# Mutating a minibinder against a DUF3791 protein

The target is a DUF3791 domain-containing protein from Prevotellaceae, possibly a single domain of it. Its site is mostly helical, mixing nonpolar side chains with charged ones, many of them acidic.

Target sequence: MDAKLKDMAEYIVIAIHEFAKRHQLEEEQAYRYLNHYKAIDFLENQYDVAHTQSFDDIIEGLTALCQRHGGALV

Starting minibinder, 71 residues: SLSPAQEATLETLLRIARPILRRMLRRRRAEAGEEEGEEGEAAVEAELERRFPILARPIRRSYERIVRARQ

Backbone model:
């Protein structure tokens, strides 16, 4: 397996955990919400830039992205 | 070491990691122009079974680091 794929998968899983903590969700709920609003796709597509930023900044960006698609979490 | 609640969270993260890795493997095959359909899915599942155990240790290590940073 490409080391990048492993790093990306690890990053996305940890981002889901951080999002769940930020919004007081169970991790499975956070995954379902993020996946529904295409935020998982965003992280995959933008990994090169995203992983260089703090998790606080990334979680803020994911929250805003989901809101643009109709999500209720603020 | 992790508490029982933290171990349960880690188990959930590992459970979530599997479909995430599967999707990445599918995307990589599609970008490479590889076969789709039943044969393509079998190849994805074989690669997933081979790769997923390798991912579990880094995920545990990252989660442990986050837990320690918050104590």
């Amino acid at each position: 397996m490409d080391a990048k794929l492993k790093d990306m998968a690890e990053y996305i899983v940890i981002a889901i955990h951080e999002f769940a903590k930020r919004h007081q969700l169970e991790e499975e709920q956070a995954y379902r919400y993020l996946n529904h609003y295409k935020a998982i796709d965003f992280l995959e597509n933008q990994y090169d830039v995203a992983h260089t930023q703090s998790f606080d900044d990334i979680i803020e960006g994911l929250t805003a992205l989901c809101q643009r698609h109709g999500g209720a979490l603020v | 070491s992790l508490s029982p609640a933290q171990e349960a969270t880690l188990e959930t993260l590992l459970r979530i990691a599997r479909p995430i890795l599967r999707r990445m493997l599918r995307r990589r095959r599609a970008e490479a122009g590889e076969e789709e359909g039943e044969e393509g899915e079998a190849a994805v599942e074989a690669e997933l079974e081979r790769r997923f155990p390798i991912l579990a240790r880094p995920i545990r290590r990252s989660y442990e680091r986050i837990v320690r940073a918050r104590q």

All structures and binding outcomes here are computed from models of the complex, not measured. Each mutant of the binder is made from, and compared with, the best design so far, called the baseline.

## Methionine 24 to leucine

At your best estimate, does methionine 24 to leucine strengthen, weaken or preserve binding?

Prediction: Strengthens it, by this estimate. On the binder's first helix, Leu24 keeps methionine's contacts with target Leu5, Met8, Ala9 and Glu44 but loses Ile12, while binder Ile20 gains target Ala9. The contacts do not clearly explain the improvement. This mutant becomes the baseline.

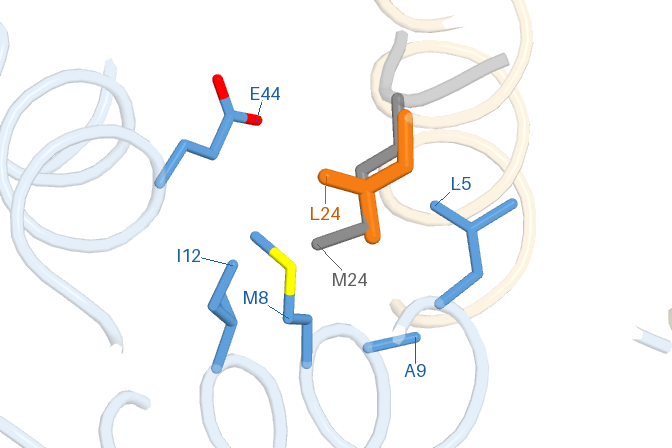
Methionine 24 (gray) to leucine (orange), with target Leu5, Met8, Ala9, Ile12 and Glu44 in blue. Each close-up shows one of several predicted models, with close polar atoms joined by dashes; only those that persist from model to model count as bonds in the text.

## Arginine 23 to tryptophan

Does arginine 23 to tryptophan weaken or strengthen association with the target?

Prediction: Weakens it greatly. The first-helix arginine hydrogen-bonds to target Asn35 and forms salt bridges with Asp41 and Glu44. Tryptophan lies against target Ile40, Asp41 and Glu44 without those bonds, suggesting that a bulky ring suits this acidic patch poorly.

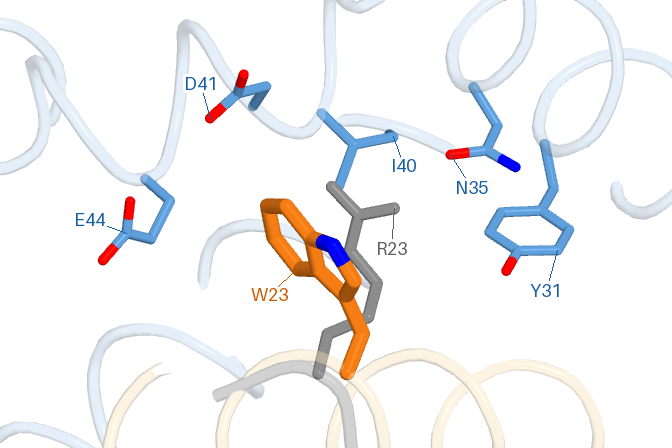
Arginine 23 to tryptophan, with target Asn35, Ile40, Asp41 and Glu44.

## Leucine 24 to tyrosine

Is leucine 24 to tyrosine favourable or unfavourable for binding?

Prediction: Strongly unfavourable. Tyrosine retains target Leu5 and Met8 but loses Ala9 and Glu44, and binder Ile20 and Leu55 also part from target Ala9. The ring is probably too large to let the helices sit closely.

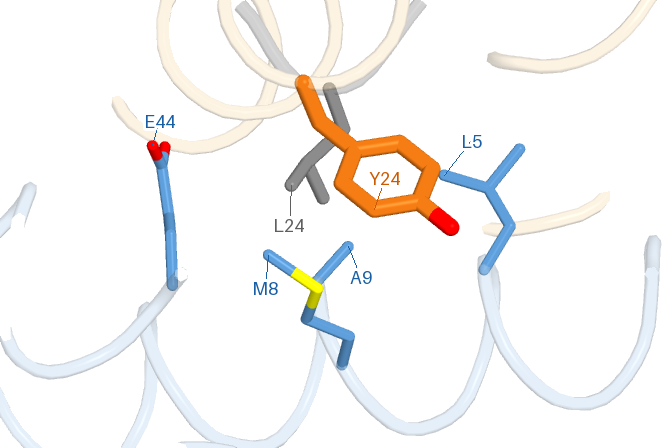
Leucine 24 to tyrosine, with target Leu5, Met8, Ala9 and Glu44.

## Arginine 23 to aspartate, leucine 24 to lysine

Is binding preserved, improved or reduced following arginine 23 to aspartate and leucine 24 to lysine?

Prediction: Sharply reduced. Asp23 gives up arginine's bonds and finds no lasting partner, while Lys24 loses target Ala9. An acid near target Asp41 and Glu44 could be costly, as could a charge beside nonpolar Leu5 and Met8; the effects cannot be separated.

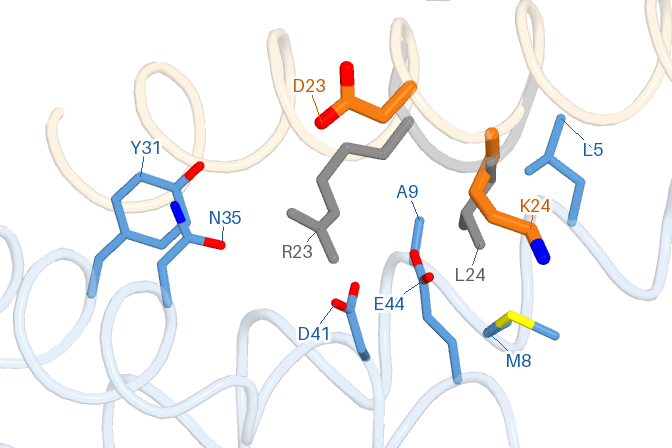
Arginine 23 to aspartate and leucine 24 to lysine, with target Leu5, Met8, Asp41 and Glu44.

## Proline 58 to phenylalanine, serine 62 to valine

Is complex formation favoured or disfavoured by proline 58 to phenylalanine with serine 62 to valine?

Prediction: Heavily disfavoured. On the second helix, Phe58 presses against target Lys6 and Ala9, where proline makes little contact. Val62 adds target Val13 but cannot make serine's hydrogen bond to Glu10. Crowding, the missing bond or both may be responsible.

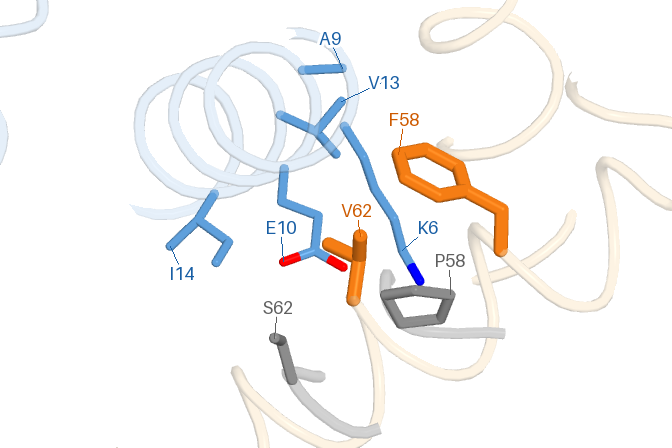
Proline 58 to phenylalanine and serine 62 to valine, with target Lys6, Ala9, Glu10 and Val13.

## Arginine 51 to valine, arginine 70 to asparagine

True or false: with arginine 51 to valine and arginine 70 to asparagine, the mutant no longer binds as well as the baseline?

Prediction: False; it is expected to bind better. On the second helix, Val51 keeps target Met1 and adds Lys6, while Asn70 removes a positive charge beside target Lys21. Binder Ile54 and Ile66 gain target Lys6 and His17, respectively. Better packing or less repulsion could explain the gain. Both mutations enter the baseline.

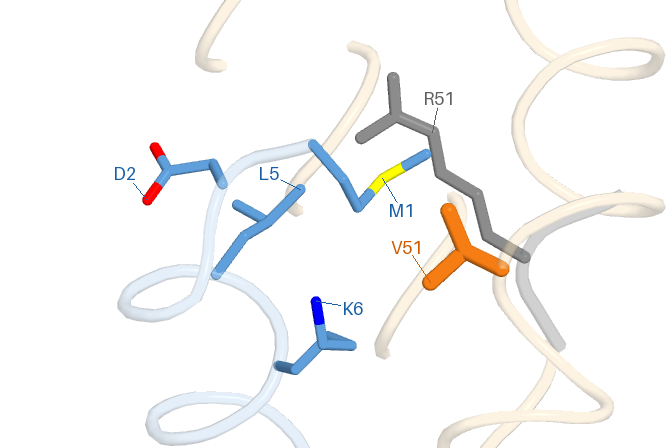
Arginine 51 to valine, with target Met1, Asp2, Leu5 and Lys6.

## Isoleucine 20 to glutamate

Would you estimate that isoleucine 20 to glutamate strengthens, weakens or preserves binding?

Prediction: Weakens it severely, by this estimate. The first-helix isoleucine nestles among target Ala9, Ile12 and Tyr31, where burying a charge is probably expensive. The mutant cannot be placed reliably on the target, so its contacts are unknown.

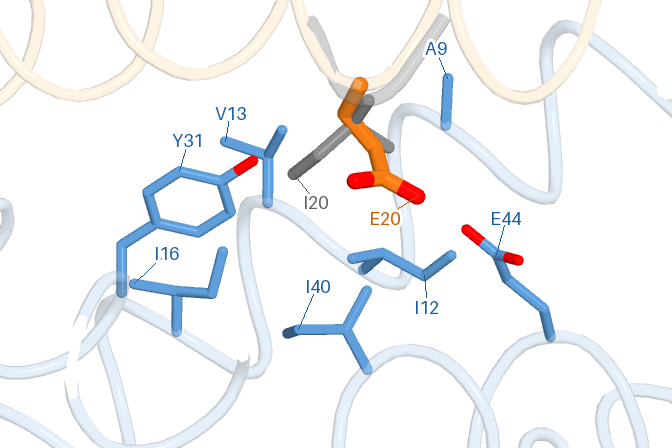
Isoleucine 20 to glutamate, with target Ala9, Ile12, Val13 and Tyr31.

## Alanine 17 to aspartate

Does alanine 17 to aspartate weaken or strengthen the association?

Prediction: Weakens it greatly. This first-helix alanine only grazes target Val13. Aspartate sits against that valine, and binder Leu55 loses target Ala9 and Glu10. A larger, charged group on a nonpolar surface plausibly disturbs nearby packing.

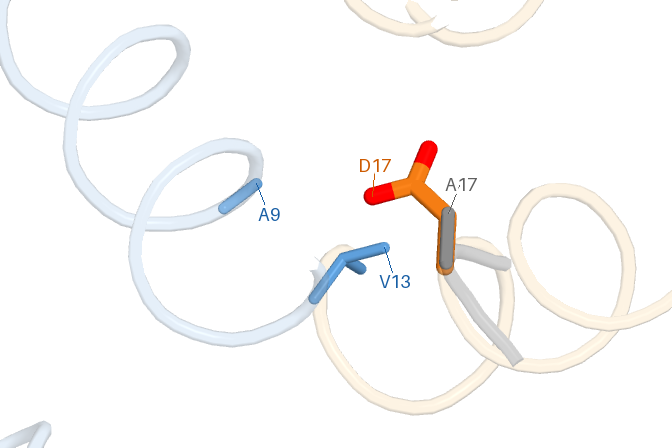
Alanine 17 to aspartate, with target Ala9 and Val13.

## Leucine 13 to phenylalanine

Is leucine 13 to phenylalanine favourable or unfavourable for binding?

Prediction: Highly unfavourable. From the first helix, leucine meets target Val13, His17 and Glu27. Phenylalanine is also nonpolar, so size or shape is the likely problem, though the modelled complex is too uncertain to show how.

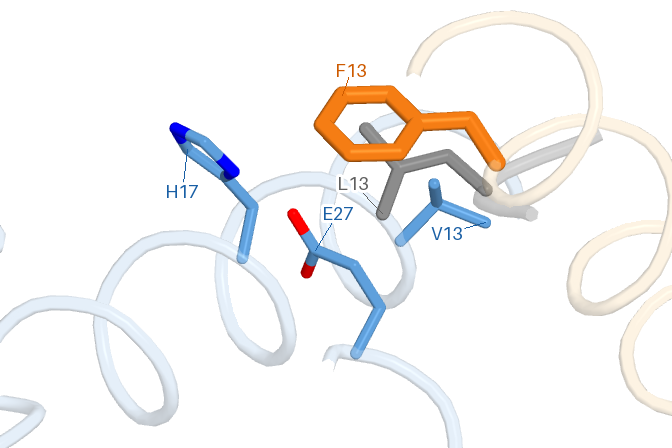
Leucine 13 to phenylalanine, with target Val13, His17 and Glu27.

## Leucine 55 to phenylalanine

Is binding preserved, improved or reduced following leucine 55 to phenylalanine?

Prediction: Much reduced. The second-helix leucine rests on target Lys6, Ala9 and Glu10. Phenylalanine trades target Glu10 for Met1, while binder Ile54 and Thr9 lose target Lys6 and Glu27, respectively. The ring may shift how the binder sits.

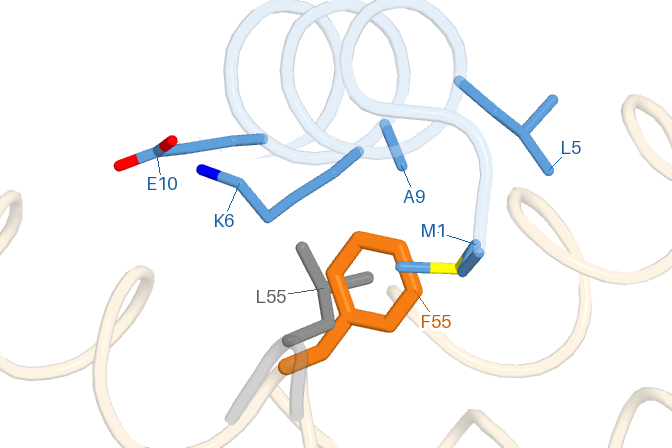
Leucine 55 to phenylalanine, with target Met1, Lys6, Ala9 and Glu10.

## Leucine 25 to isoleucine

Is complex formation favoured or disfavoured by leucine 25 to isoleucine?

Prediction: Neither; it looks about the same. The first-helix leucine leans on target Leu5, which isoleucine only brushes. That contact seems to matter little, and the baseline stands.

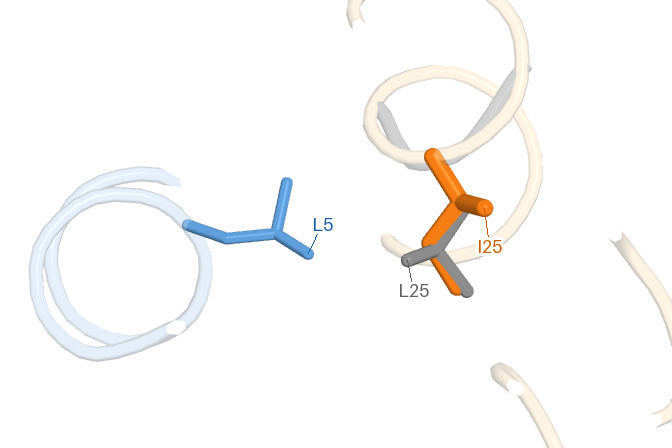
Leucine 25 to isoleucine, with target Leu5.

## Leucine 55 to arginine

True or false: with leucine 55 to arginine, the mutant no longer binds as well as the baseline?

Prediction: True; it is expected to bind far less well. Arginine loses target Ala9 and Glu10, keeping only Lys6, and binder Glu47 comes close to target Asp2. A long, positive side chain beside lysine probably brings both poor fit and repulsion.

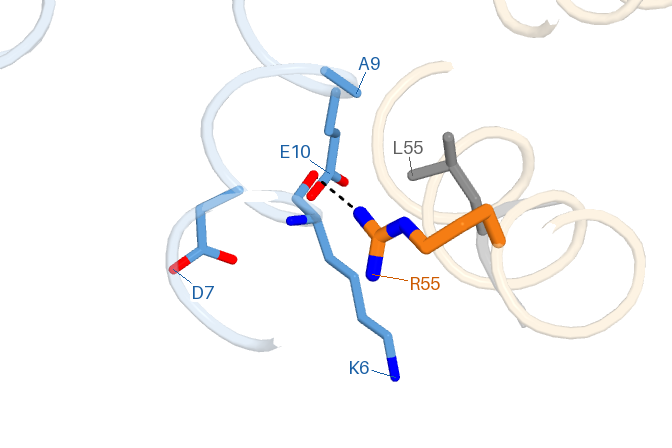
Leucine 55 to arginine, with target Lys6, Asp7, Ala9 and Glu10.

## Leucine 25 to tyrosine

At your best estimate, does leucine 25 to tyrosine strengthen, weaken or preserve binding?

Prediction: Roughly preserves it. Tyrosine contacts target Leu5 as leucine does, although binder Val51 loses target Met1 and binder Leu55 loses target Ala9. There appears to be room for a ring, but no benefit, so Leu25 stays.

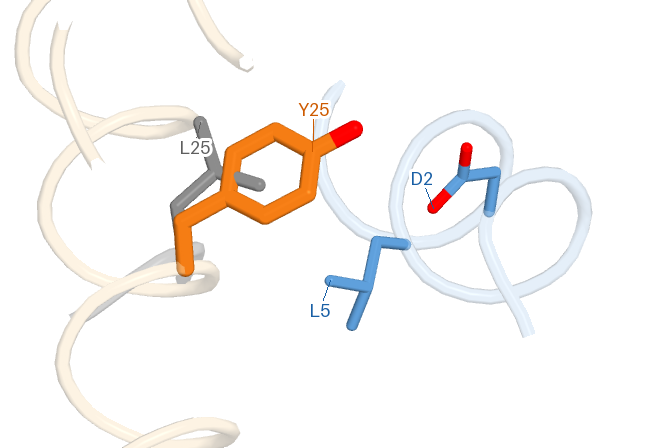
Leucine 25 to tyrosine, with target Asp2 and Leu5.

## Proline 58 to alanine

Does proline 58 to alanine weaken or strengthen the association?

Prediction: Strengthens it. Direct contacts explain little: proline skims target Glu10, and alanine skims Lys6 and Glu10. Binder Leu21 moves from target Leu5 to Ala9. Proline lacks a backbone hydrogen-bond donor, so alanine may steady the second helix. Ala58 joins the baseline.

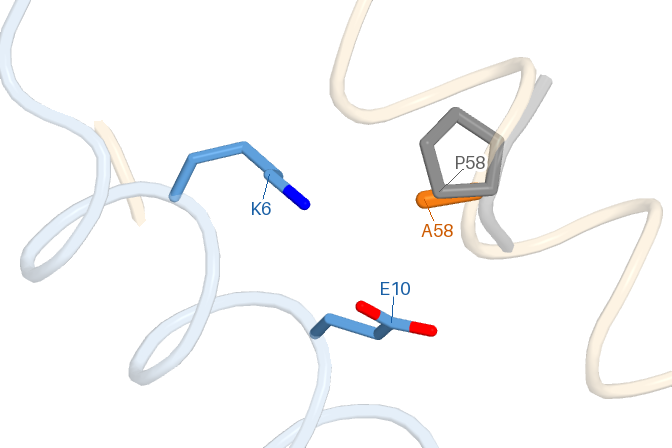
Proline 58 to alanine, with target Lys6 and Glu10.

## Leucine 24 to methionine

Is leucine 24 to methionine favourable or unfavourable for binding?

Prediction: Neither; it looks neutral. Both residues reach target Leu5, Met8, Ala9 and Glu44, though binder Leu21 loses target Ala9. Leucine's earlier advantage may depend on the surrounding sequence. The baseline keeps Leu24.

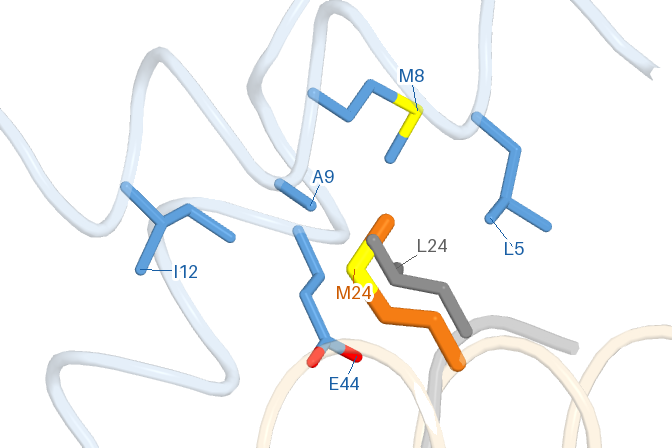
Leucine 24 to methionine, with target Leu5, Met8, Ala9 and Glu44.

## Leucine 55 to valine, alanine 58 to serine

Is binding preserved, improved or reduced following leucine 55 to valine and alanine 58 to serine?

Prediction: Approximately preserved. The shorter Val55 keeps target Lys6 but loses Ala9 and Glu10, while Ser58 meets target Lys6 and hydrogen-bonds to Glu10. The new bond may offset the lost packing. Neither mutation is carried forward.

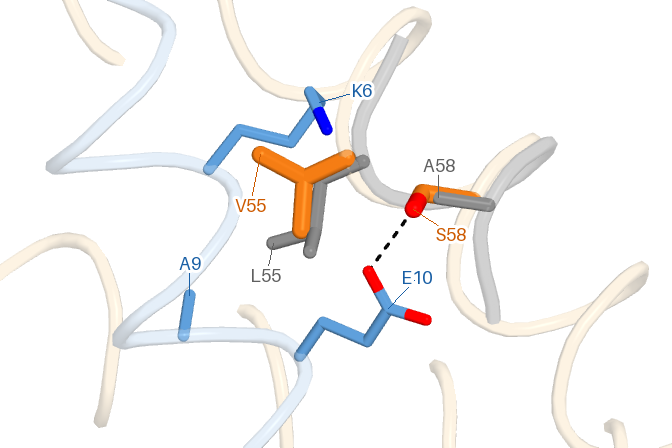
Leucine 55 to valine and alanine 58 to serine, with target Lys6, Ala9 and Glu10.

## Arginine 23 to asparagine

Is complex formation favoured or disfavoured by arginine 23 to asparagine?

Prediction: Neither; formation is essentially unaffected. Asparagine replaces arginine's contacts, salt bridges included, with a hydrogen bond to target Glu44. A polar donor thus seems sufficient here, even without positive charge. Arg23 remains in the baseline.

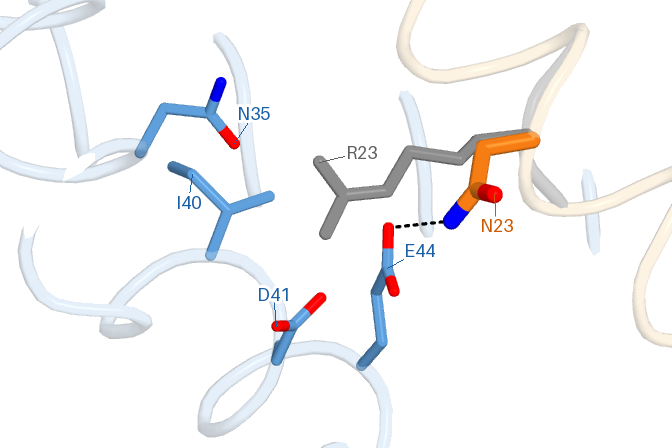
Arginine 23 to asparagine, with target Asn35, Ile40, Asp41 and Glu44.

## Isoleucine 20 to valine

True or false: with isoleucine 20 to valine, the mutant no longer binds as well as the baseline?

Prediction: False; it is expected to bind about as well. Valine keeps target Ala9 and Ile12 and exchanges Tyr31 for Val13. Set beside the glutamate mutant, this suggests that nonpolar character matters more than exact size. Ile20 is retained.

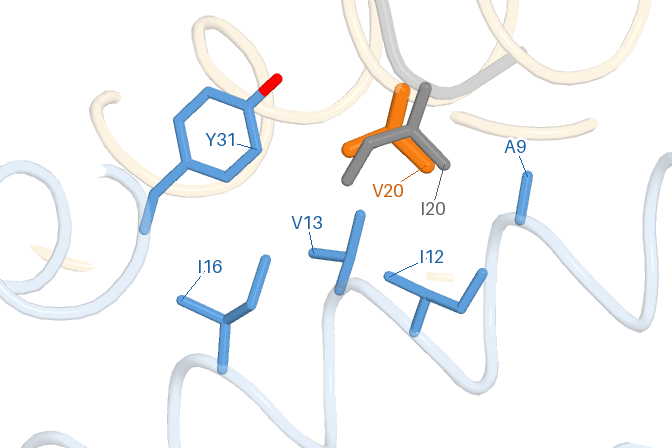
Isoleucine 20 to valine, with target Ala9, Ile12, Val13 and Tyr31.

## Which design comes out best?

The best combines methionine 24 to leucine, arginine 51 to valine, proline 58 to alanine and arginine 70 to asparagine. It is predicted to bind far better than the start, with a confidently modelled interface.

Final sequence: SLSPAQEATLETLLRIARPILRRLLRRRRAEAGEEEGEEGEAAVEAELERVFPILARAIRRSYERIVRANQ

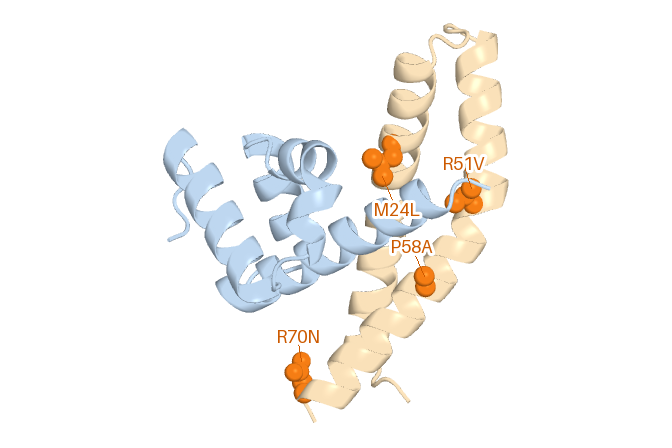
The final complex, with the target pale blue, the binder pale orange and side chains that differ from the start as orange spheres.

## What does this target want from a binder?

The predictions favour medium-sized, nonaromatic hydrophobic residues along the target helix bearing Leu5, Ala9 and Val13: leucine at binder position 13, isoleucine or valine at 20, leucine or methionine at 24, and leucine at 55, or valine when paired with Ser58. They favour alanine at 17 and 58, and arginine or asparagine at 23, facing target Glu44. Binder Val51 and Asn70 are favoured as a pair, while position 25 is tolerant.

Binder Arg15, Arg27 and Arg28 pair with target Glu28, Glu44 and Asp2, respectively, and binder Ser62 hydrogen-bonds to target Glu10, although no mutant isolates these contributions.

The predictions argue against the aromatic residues tried at binder positions 13, 23, 24 and 55, acids at 17 and 20, arginine at 55 and proline at 58. They also disfavour Asp23 combined with Lys24, and Phe58 combined with Val62.